Reworking a nanobody for the Mrr domain of a Bythopirellula restriction endonuclease

The target is a type IV restriction endonuclease Mrr domain-containing protein from Bythopirellula polymerisocia, shown here as what may be a single domain: MNGGYIHDRNILDPLVHAFQETGAKVQLQSRSHSAGHIGYCDLTARFPDGLFVAVEIEMTTRRIANDIQKAIDLGADELWVVVPNQKVLRASRQRLQQLAPGPDVPVFILTLPQALKRVSDCIPLL

The binder is a nanobody, a single antibody domain that touches its target mainly through three loops, CDR1 to CDR3. The starting sequence: QVQLVESGGGLVQAGGSLRLSCAASGSSFPFYRMGWYRQAPGKQRELVAAINSAGYTNYADSVKGRFTLSRDNAKNTVYLQMNSLKPEDTAVYYCNVRSLGPYWGQGTQVTVSS

Structure prediction before any mutation:
Amino acid sequence: MNGGYIHDRNILDPLVHAFQETGAKVQLQSRSHSAGHIGYCDLTARFPDGLFVAVEIEMTTRRIANDIQKAIDLGADELWVVVPNQKVLRASRQRLQQLAPGPDVPVFILTLPQALKRVSDCIPLL
Amino acid sequence: QVQLVESGGGLVQAGGSLRLSCAASGSSFPFYRMGWYRQAPGKQRELVAAINSAGYTNYADSVKGRFTLSRDNAKNTVYLQMNSLKPEDTAVYYCNVRSLGPYWGQGTQVTVSS
Repeated sequence: MNGGYIHDRNILDPLVHAFQETGAKVQLQSRSHSAGHIGYCDLTARFPDGLFVAVEIEMTTRRIANDIQKAIDLGADELWVVVPNQKVLRASRQRLQQLAPGPDVPVFILTLPQALKRVSDCIPLL
Repeated sequence: QVQLVESGGGLVQAGGSLRLSCAASGSSFPFYRMGWYRQAPGKQRELVAAINSAGYTNYADSVKGRFTLSRDNAKNTVYLQMNSLKPEDTAVYYCNVRSLGPYWGQGTQVTVSS
């Protein structure tokens, strides 16, 4: 059955642009009823030094555990869960704490401004 | 805060081997992607090898087949086994965890003489 789809182009489009400006290779993943794909996320970005980030855009906390498993299956170095506002951010961080023991992949719960800043911070390292 | 301690550098003849260690310390340190970078005089810092929490590795083309990165999660340490060393491998080698920011220590010097 269908999972989540990209829920907000106001979040996705600025992130794709920001990643591409860093020289990162961005791959968009979309779910469709005809695709038959197994285990994909909203986007992935691979930086020139090989850092591989999975990004999920979430409007609720409901799918965070599934997002973590998908990031692990993809071999991602980090999972970013990007949320629309401070309310969802706090709820998502609380949900993440309830998934004890902690995940095997680093998870960052971020608003869009926080995600854009993190993209920017990664570029100056190299 | 996480501290990273590089060790294992030294002087070696071409064709020789060295093993670098990077030990990470800090409470509740998760298994982030850990990487080795190097910087030769007058050159930009470049990735050498990295390994993530799941064991996926990434090597620079110039070191593939000669260098092997491994991880001991119990000790929170990564090891870079460097075989068939060449003079162009001469550099300061740095351990870094990209997830934690742009923190670089003094590194460990590797010098390969002909």

Both chains are numbered straight through from their first residue, not by an antibody scheme. Everything below is computed: the structures and the verdicts alike come from modelling, and no laboratory measurement stands behind them.

The site on the target mixes strand and loop, with a marked acidic character from D49, D77 and E78, a greasy patch at L51, and one basic residue, R118, on a helix. In the starting model, the binder's R33 (CDR1) forms a salt bridge with D77 and R98 (CDR3) forms one with D49. N52 (CDR2) hydrogen-bonds to D77, its neighbour S53 bonds to the backbone of D104, and Y32 (CDR1) rests against P106. Each candidate below changes two or three binder residues at once and is compared with the best design so far, the parent.

1. What S53L and R98K together do to predicted binding is strengthen it. S53 in CDR2 had hydrogen-bonded to the backbone of the target's D104; L53 instead lies against that residue. In CDR3, R98 had paired with D49, while K98 forms a salt bridge with E78, despite sitting near the like-charged R118. The whole pose moved, bringing Y32 against V105 and giving N52 a bond to the backbone of A76. Lysine's positive charge plausibly suits this acidic surface, but the two substitutions cannot be credited separately. Both carry forward into the new parent.

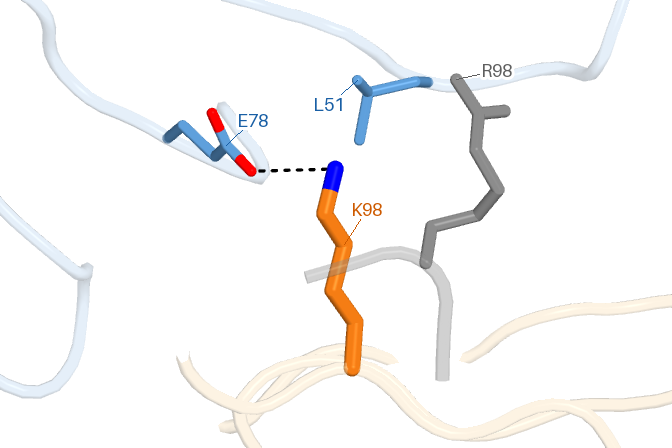
R98K in close-up, with the old side chain in gray, the new one in orange and the target's L51 and E78 in blue. Dashes in these pictures mark polar contacts in a single prediction; the description keeps to bonds found in a majority of the models.

2. It is through R33S, A54G and K98I that the binder is modified, and its predicted affinity for the target falls steeply. In the parent, R33 packed on L51 and held a salt bridge with D77, K98 held one with E78, and A54 (CDR2) made only slight contact with I72 and D104. The variant's pose could not be modelled with confidence, so its own contacts are unknown. A likely factor is charge: serine and isoleucine are both neutral, leaving nothing at either position to pair with the target's acids. The parent stays.

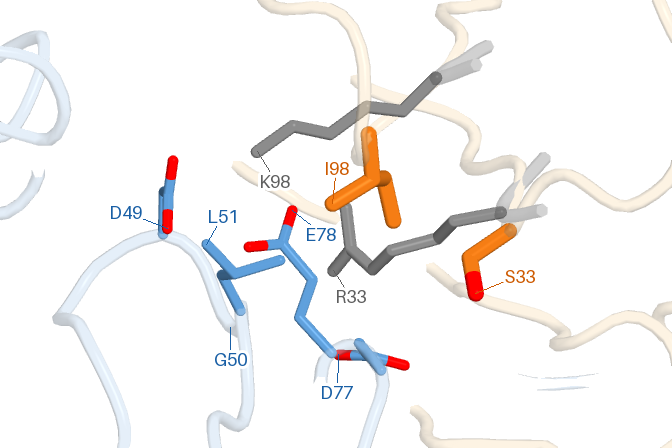
R33S and K98I, shown with the target's D49, G50, L51, D77 and E78.

3. Following R33K and N58W, this binder is predicted to bind the target far more weakly. R33 is the CDR1 residue that pairs with D77 and lies on L51; N58, at the end of CDR2, used its side chain to hydrogen-bond to the backbone of G50. Lysine keeps the positive charge, so loss of charge at position 33 is not the explanation. Tryptophan is much bulkier than asparagine and may not fit beside G50, but the model gives no dependable pose to check this against. The parent is kept.

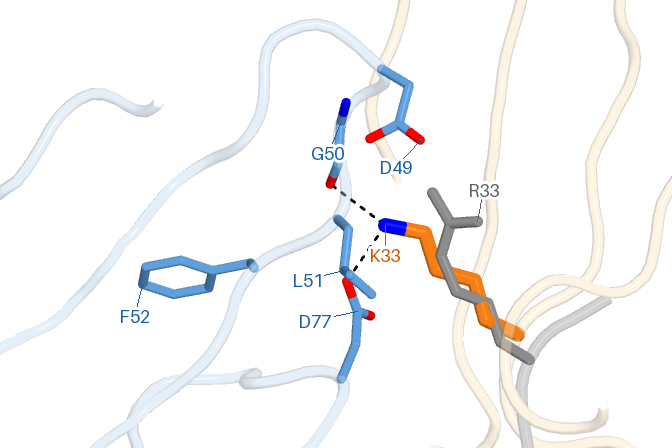
R33K, shown with the target's D49, G50, L51, F52 and D77.

4. Binding verdict, Y32L, Y56Q and K98H in the binder: much worsened, by prediction. Three loops change here. Y32 had lain across D104, V105 and P106; Y56 in CDR2 had bonded to the backbone of I72 and D73 while resting on G75; K98 had paired with E78. Leucine and glutamine both lack an aromatic ring, which may cost contact area at two places, and histidine is less reliably charged than lysine. The new arrangement is uncertain, and the three effects cannot be untangled. The parent remains.

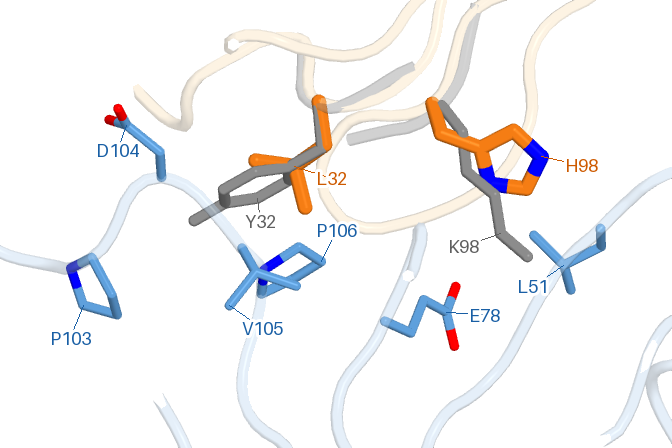
Y32L and K98H, shown with the target's L51, E78, P103, D104, V105 and P106.

5. What N52W and N58G together do to predicted binding is weaken it severely. Both positions are in CDR2. N52 had been well connected, bonding to D77 and to the backbone of G75 and A76, while N58 reached the backbone of G50. Tryptophan is far larger than asparagine and less able to replace several polar bonds, and glycine has no side chain to bond with at all. That is a reasonable inference rather than an observation, since the altered complex had no trustworthy pose. The parent is unchanged.

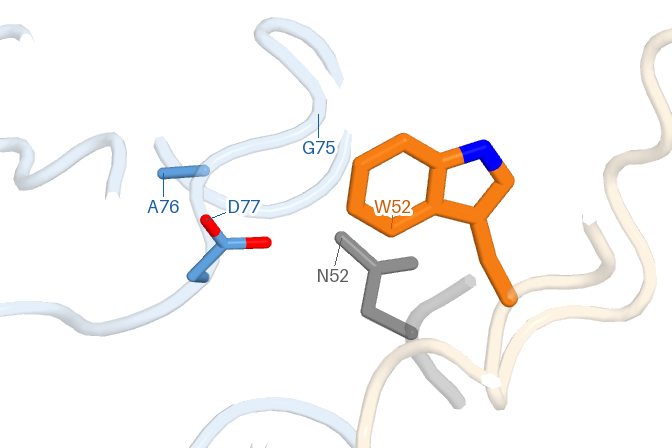
N52W, shown with the target's G75, A76 and D77.

6. It is through Y32T and L53G that the binder is modified, and its predicted affinity for the target drops sharply. These residues had met the same stretch of target loop: Y32 against D104, V105 and P106, and L53 against D104. Threonine is small and glycine smaller still, so the likely cost is lost packing along that stretch. How the variant would actually sit is unresolved, and the pair cannot be separated. Neither substitution is carried forward.

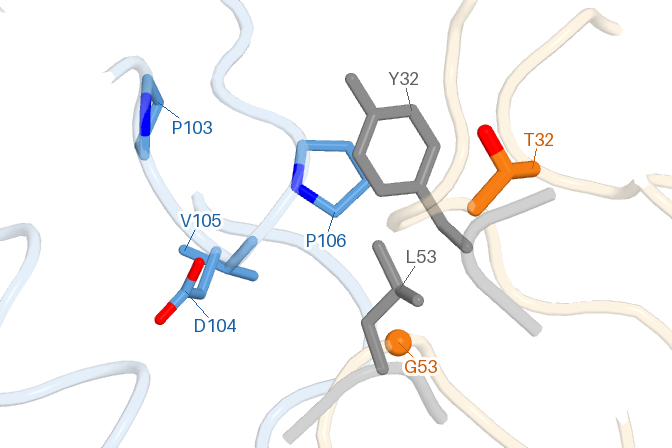
Y32T and L53G, shown with the target's P103, D104, V105 and P106.

7. Following N52S and Y56S, this binder is predicted to bind the target much more weakly. N52 had bonded to D77 and to the backbone of G75 and A76, and Y56 had joined the backbone of I72 and D73 while packing on G75. Serine can still hydrogen-bond, so polarity is not wholly lost, but it is shorter than asparagine and far smaller than tyrosine. Reach may therefore be the problem, though no reliable contacts were modelled for either serine. The parent stands.

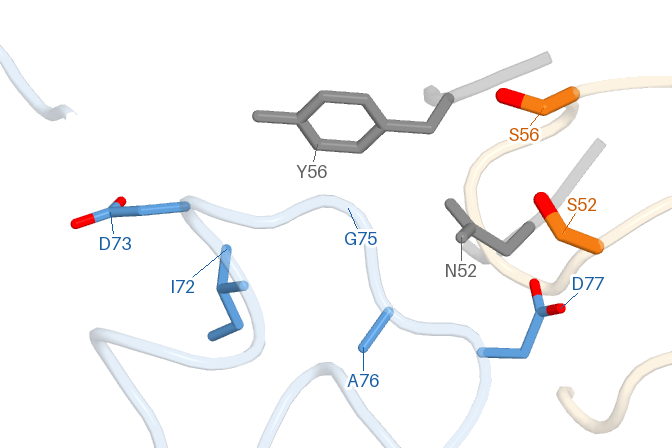
N52S and Y56S, shown with the target's I72, D73, G75, A76 and D77.

8. Binding verdict, R33M, N52H and Y56T in the binder: far worse, as modelled. This variant does have contacts to read. M33 still packs on L51 but, being uncharged, has no salt bridge with D77. H52 keeps its bond to D77 and loses those to the backbone of G75 and A76, while T56 has no lasting contact. The pose shifts too: Y32 now meets E78, and A50 and N58 meet D49, but L53 leaves D104. The missing charge pairing probably contributes, in a share that cannot be measured here. The parent holds its place.

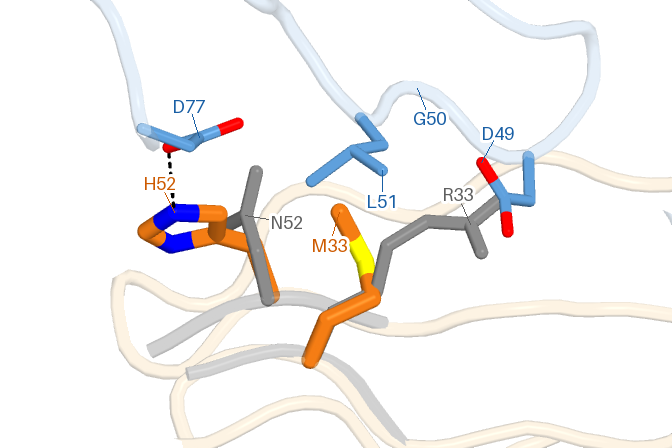
R33M and N52H, shown with the target's D49, G50, L51 and D77.

9. What Y32F, N52V and L100I together do to predicted binding is weaken it greatly. Phenylalanine keeps the aromatic ring that had rested on D104, V105 and P106, losing only the hydroxyl. L100 in CDR3 had packed on F108, and isoleucine is similarly greasy, though differently branched. The starkest chemical change is N52V, since valine's side chain cannot form the hydrogen bonds asparagine had made to D77 and the backbone of G75 and A76. It is the easiest suspect, but the uncertain pose and shared company leave it unproven. The parent continues.

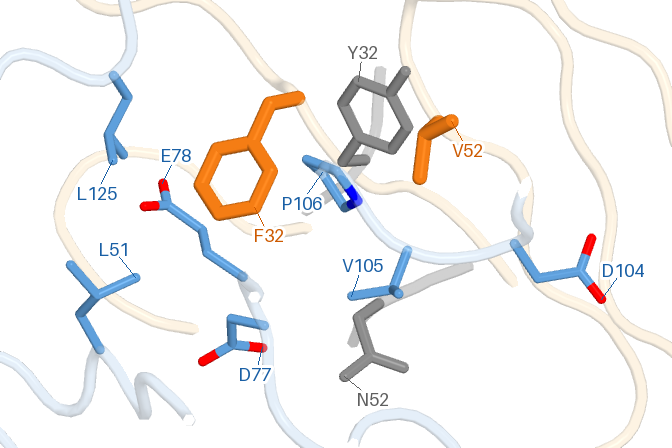
Y32F and N52V, shown with the target's L51, D77, E78, D104, V105, P106 and L125.

10. It is through L53A and N58R that the binder is modified, and its predicted affinity for the target falls a long way. L53 had packed on D104, and alanine offers a much smaller surface for that. N58 had bonded to the backbone of G50; arginine can also hydrogen-bond, but it is longer and charged, so it may not fit the same space. With no confident placement for the variant, either change or both could be responsible. The parent is retained.

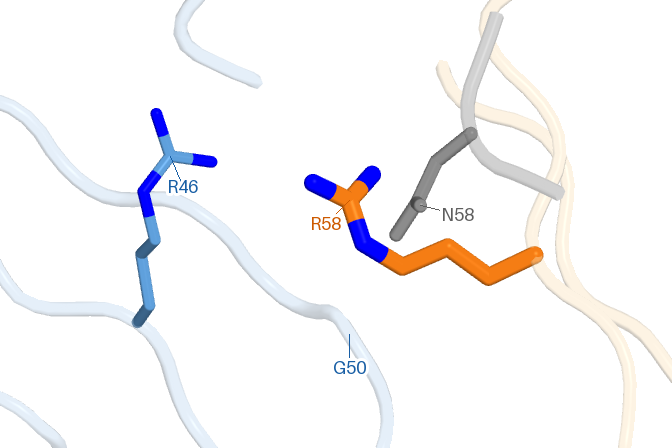
N58R, shown with the target's R46 and G50.

11. Following Y32R and L53S, this binder is predicted to bind the target far less strongly. Y32 had covered D104, V105 and P106, with L53 beside it on D104. Arginine brings a charge that could in principle suit D104, but it gives up the aromatic ring that lay against V105 and P106, a plausible loss. S53 is the residue the starting design carried, so serine here is not unworkable in itself. The modelled pose is too unsure to say more. The parent stays as it was.

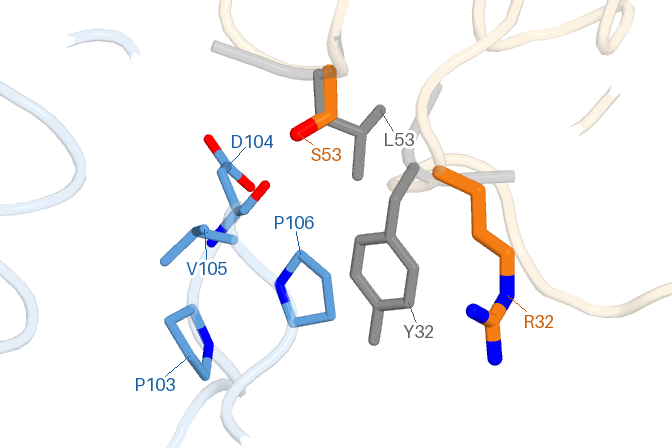
Y32R and L53S, shown with the target's P103, D104, V105 and P106.

12. Binding verdict, R33G and L100G in the binder: heavily worsened, on the model's account. R33 had contributed its salt bridge with D77 and its packing on L51, and L100 had packed on F108. Glycine has no side chain beyond a hydrogen, so none of those side-chain contacts could be made from either position. That is the simplest explanation, though the variant's geometry is not settled and the two losses were never tested apart. The parent is kept.

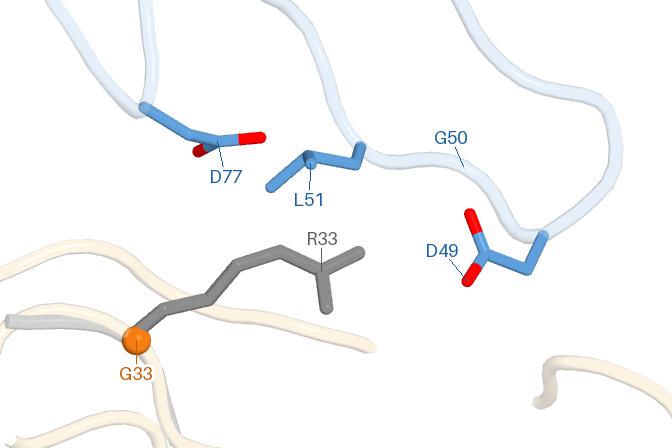
R33G, shown with the target's D49, G50, L51 and D77.

13. What N52H and K98N together do to predicted binding is weaken it drastically. In the parent, N52 had bonded to D77 and the backbone of G75 and A76, and K98 had held a salt bridge with E78. Asparagine at 98 is polar but neutral, so it cannot form that salt bridge, which may matter on so acidic a surface. Histidine at 52 is bulkier than asparagine, and its contacts in this variant are not known. The parent goes on unaltered.

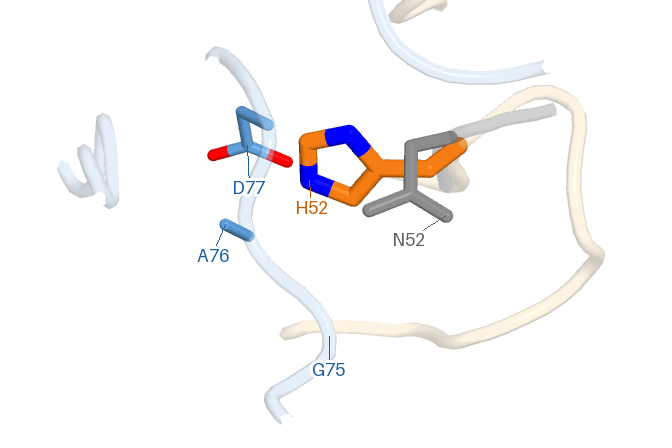
N52H, shown with the target's G75, A76 and D77.

14. It is through Y56K and K98D that the binder is modified, and its predicted affinity for the target plunges. K98D reverses the charge facing E78, so an attraction would be expected to become a repulsion, even with R118 nearby. Y56 had bonded to the backbone of I72 and D73 and rested on G75, and lysine replaces its ring with a flexible charged chain. The charge reversal is the more obvious liability, yet the pose is unreliable and the changes came as a pair. The parent remains.

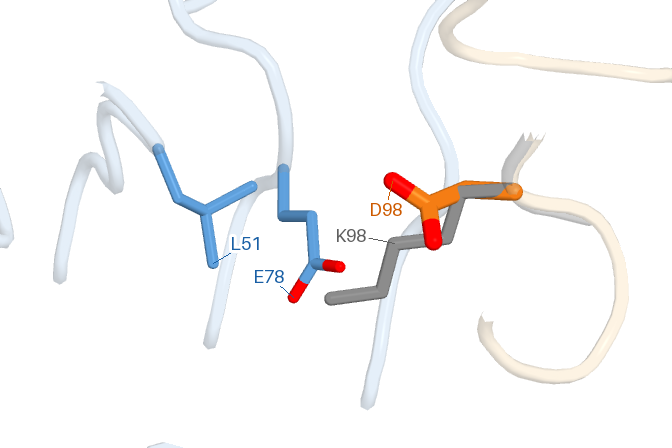
K98D, shown with the target's L51 and E78.

15. Following K98R, S99T and G101D, all in CDR3, this binder is predicted to bind the target more strongly. R98 keeps the salt bridge with E78, still close to R118, and adds packing on L51. Next door, the backbone of L100 gains a hydrogen bond to R118, while N58 loses its bond to the backbone of G50. Neither T99 nor D101 has a lasting contact, just as S99 and G101 had none. Arginine's larger side chain may account for the added packing, but the contribution of the other two is unexplained. All three carry forward into a new parent.

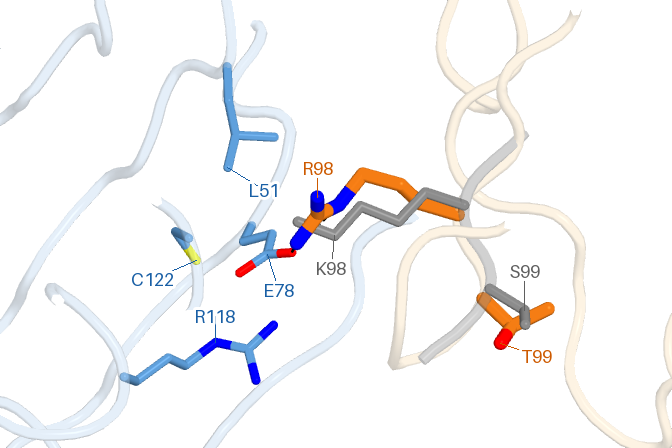
K98R and S99T, shown with the target's L51, E78, R118 and C122.

16. Binding verdict, R33S, A54V and Y56A in the binder: sharply worsened, again as predicted. R33 still paired with D77 and packed on L51 in this parent, Y56 rested on G75, and A54 lightly touched I72 and D104. Serine removes the charge and alanine removes the ring, either of which could be costly. Valine is only modestly larger than alanine, and its effect is unclear. No firm pose emerged to apportion the loss. The parent is unchanged.

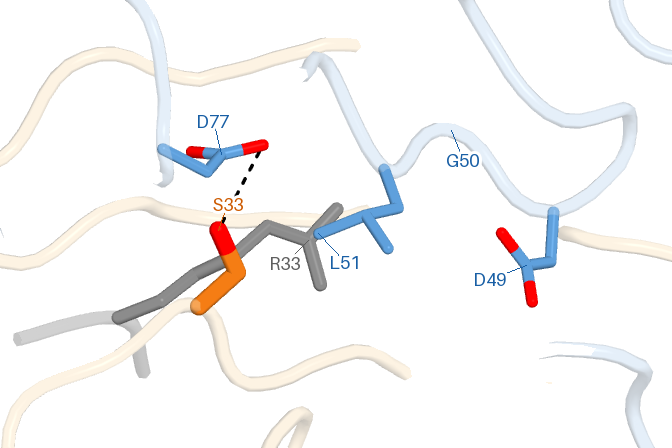
R33S, shown with the target's D49, G50, L51 and D77.

17. What R33Y and L53P together do to predicted binding is weaken it profoundly. Tyrosine is large and could perhaps still meet L51, but it is neutral and cannot form R33's salt bridge with D77. L53 had packed on D104; proline is also nonpolar, but it stiffens the backbone and could disturb the loop. Which effect dominates is open, because the variant's contacts could not be modelled dependably. The parent keeps its place.

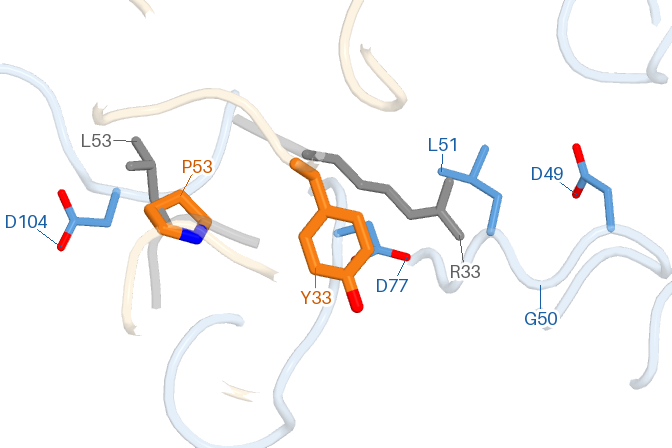
R33Y and L53P, shown with the target's D49, G50, L51, D77 and D104.

18. It is through R33Y and Y56D that the binder is modified, and its predicted affinity for the target falls very far. R33Y again gives up the positive charge opposite D77. Y56D swaps a ring that had rested on G75 for a small acid, adding negative charge to a binder whose target is already acidic here. Both changes look unfavorable on charge, although the unsettled pose prevents a closer reading. The parent stays in place.

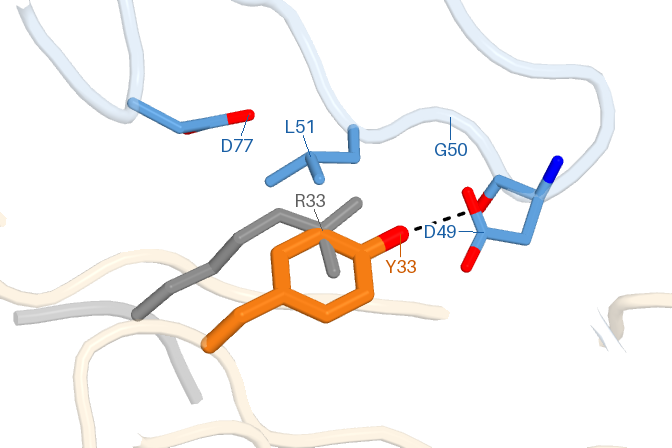
R33Y, shown with the target's D49, G50, L51 and D77.

The best design overall is therefore the parent that came out of candidate 15. It differs from the start by S53L, S99T and G101D, position 98 having gone from arginine to lysine and back, and it is predicted to bind far more strongly than the starting design: QVQLVESGGGLVQAGGSLRLSCAASGSSFPFYRMGWYRQAPGKQRELVAAINLAGYTNYADSVKGRFTLSRDNAKNTVYLQMNSLKPEDTAVYYCNVRTLDPYWGQGTQVTVSS

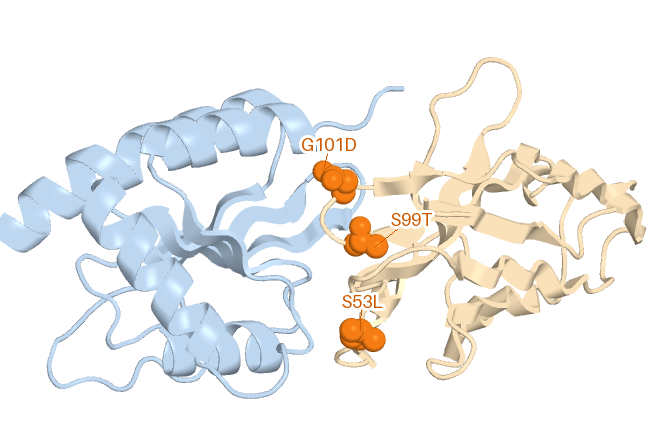
The whole final complex, with the target in pale blue, the binder in pale orange and the side chains that differ from the start as orange spheres.

What does this target want from a binder? The predictions favor positive charge facing its acids. At position 33, arginine pairs with D77 and packs on L51; serine, methionine, glycine, tyrosine and even lysine all came out far worse, though always alongside other changes. At position 98, lysine and arginine both served in improved designs, and in the final one arginine joins E78 and L51. Neutral or acidic residues there are best avoided, with the same caveat.

In CDR2, the predictions favor asparagine at 52, which bonds to D77 and the backbone of G75, over larger, shorter or greasy replacements. They favor tyrosine at 56, against G75, and leucine at 53, against D104. Y32 covers D104, V105 and P106, and no substitute held up, not even phenylalanine, albeit in mixed company. L100, which packs on F108, is also best left alone.

Two cautions remain. N58 lost its bond to G50 in the final design without apparent harm, so that contact may be dispensable, even though every variant changed at 58 did poorly. And S99T and G101D arrived with K98R and touch nothing steadily, so their value is unknown. Whether any of these designs binds in reality is still an open question.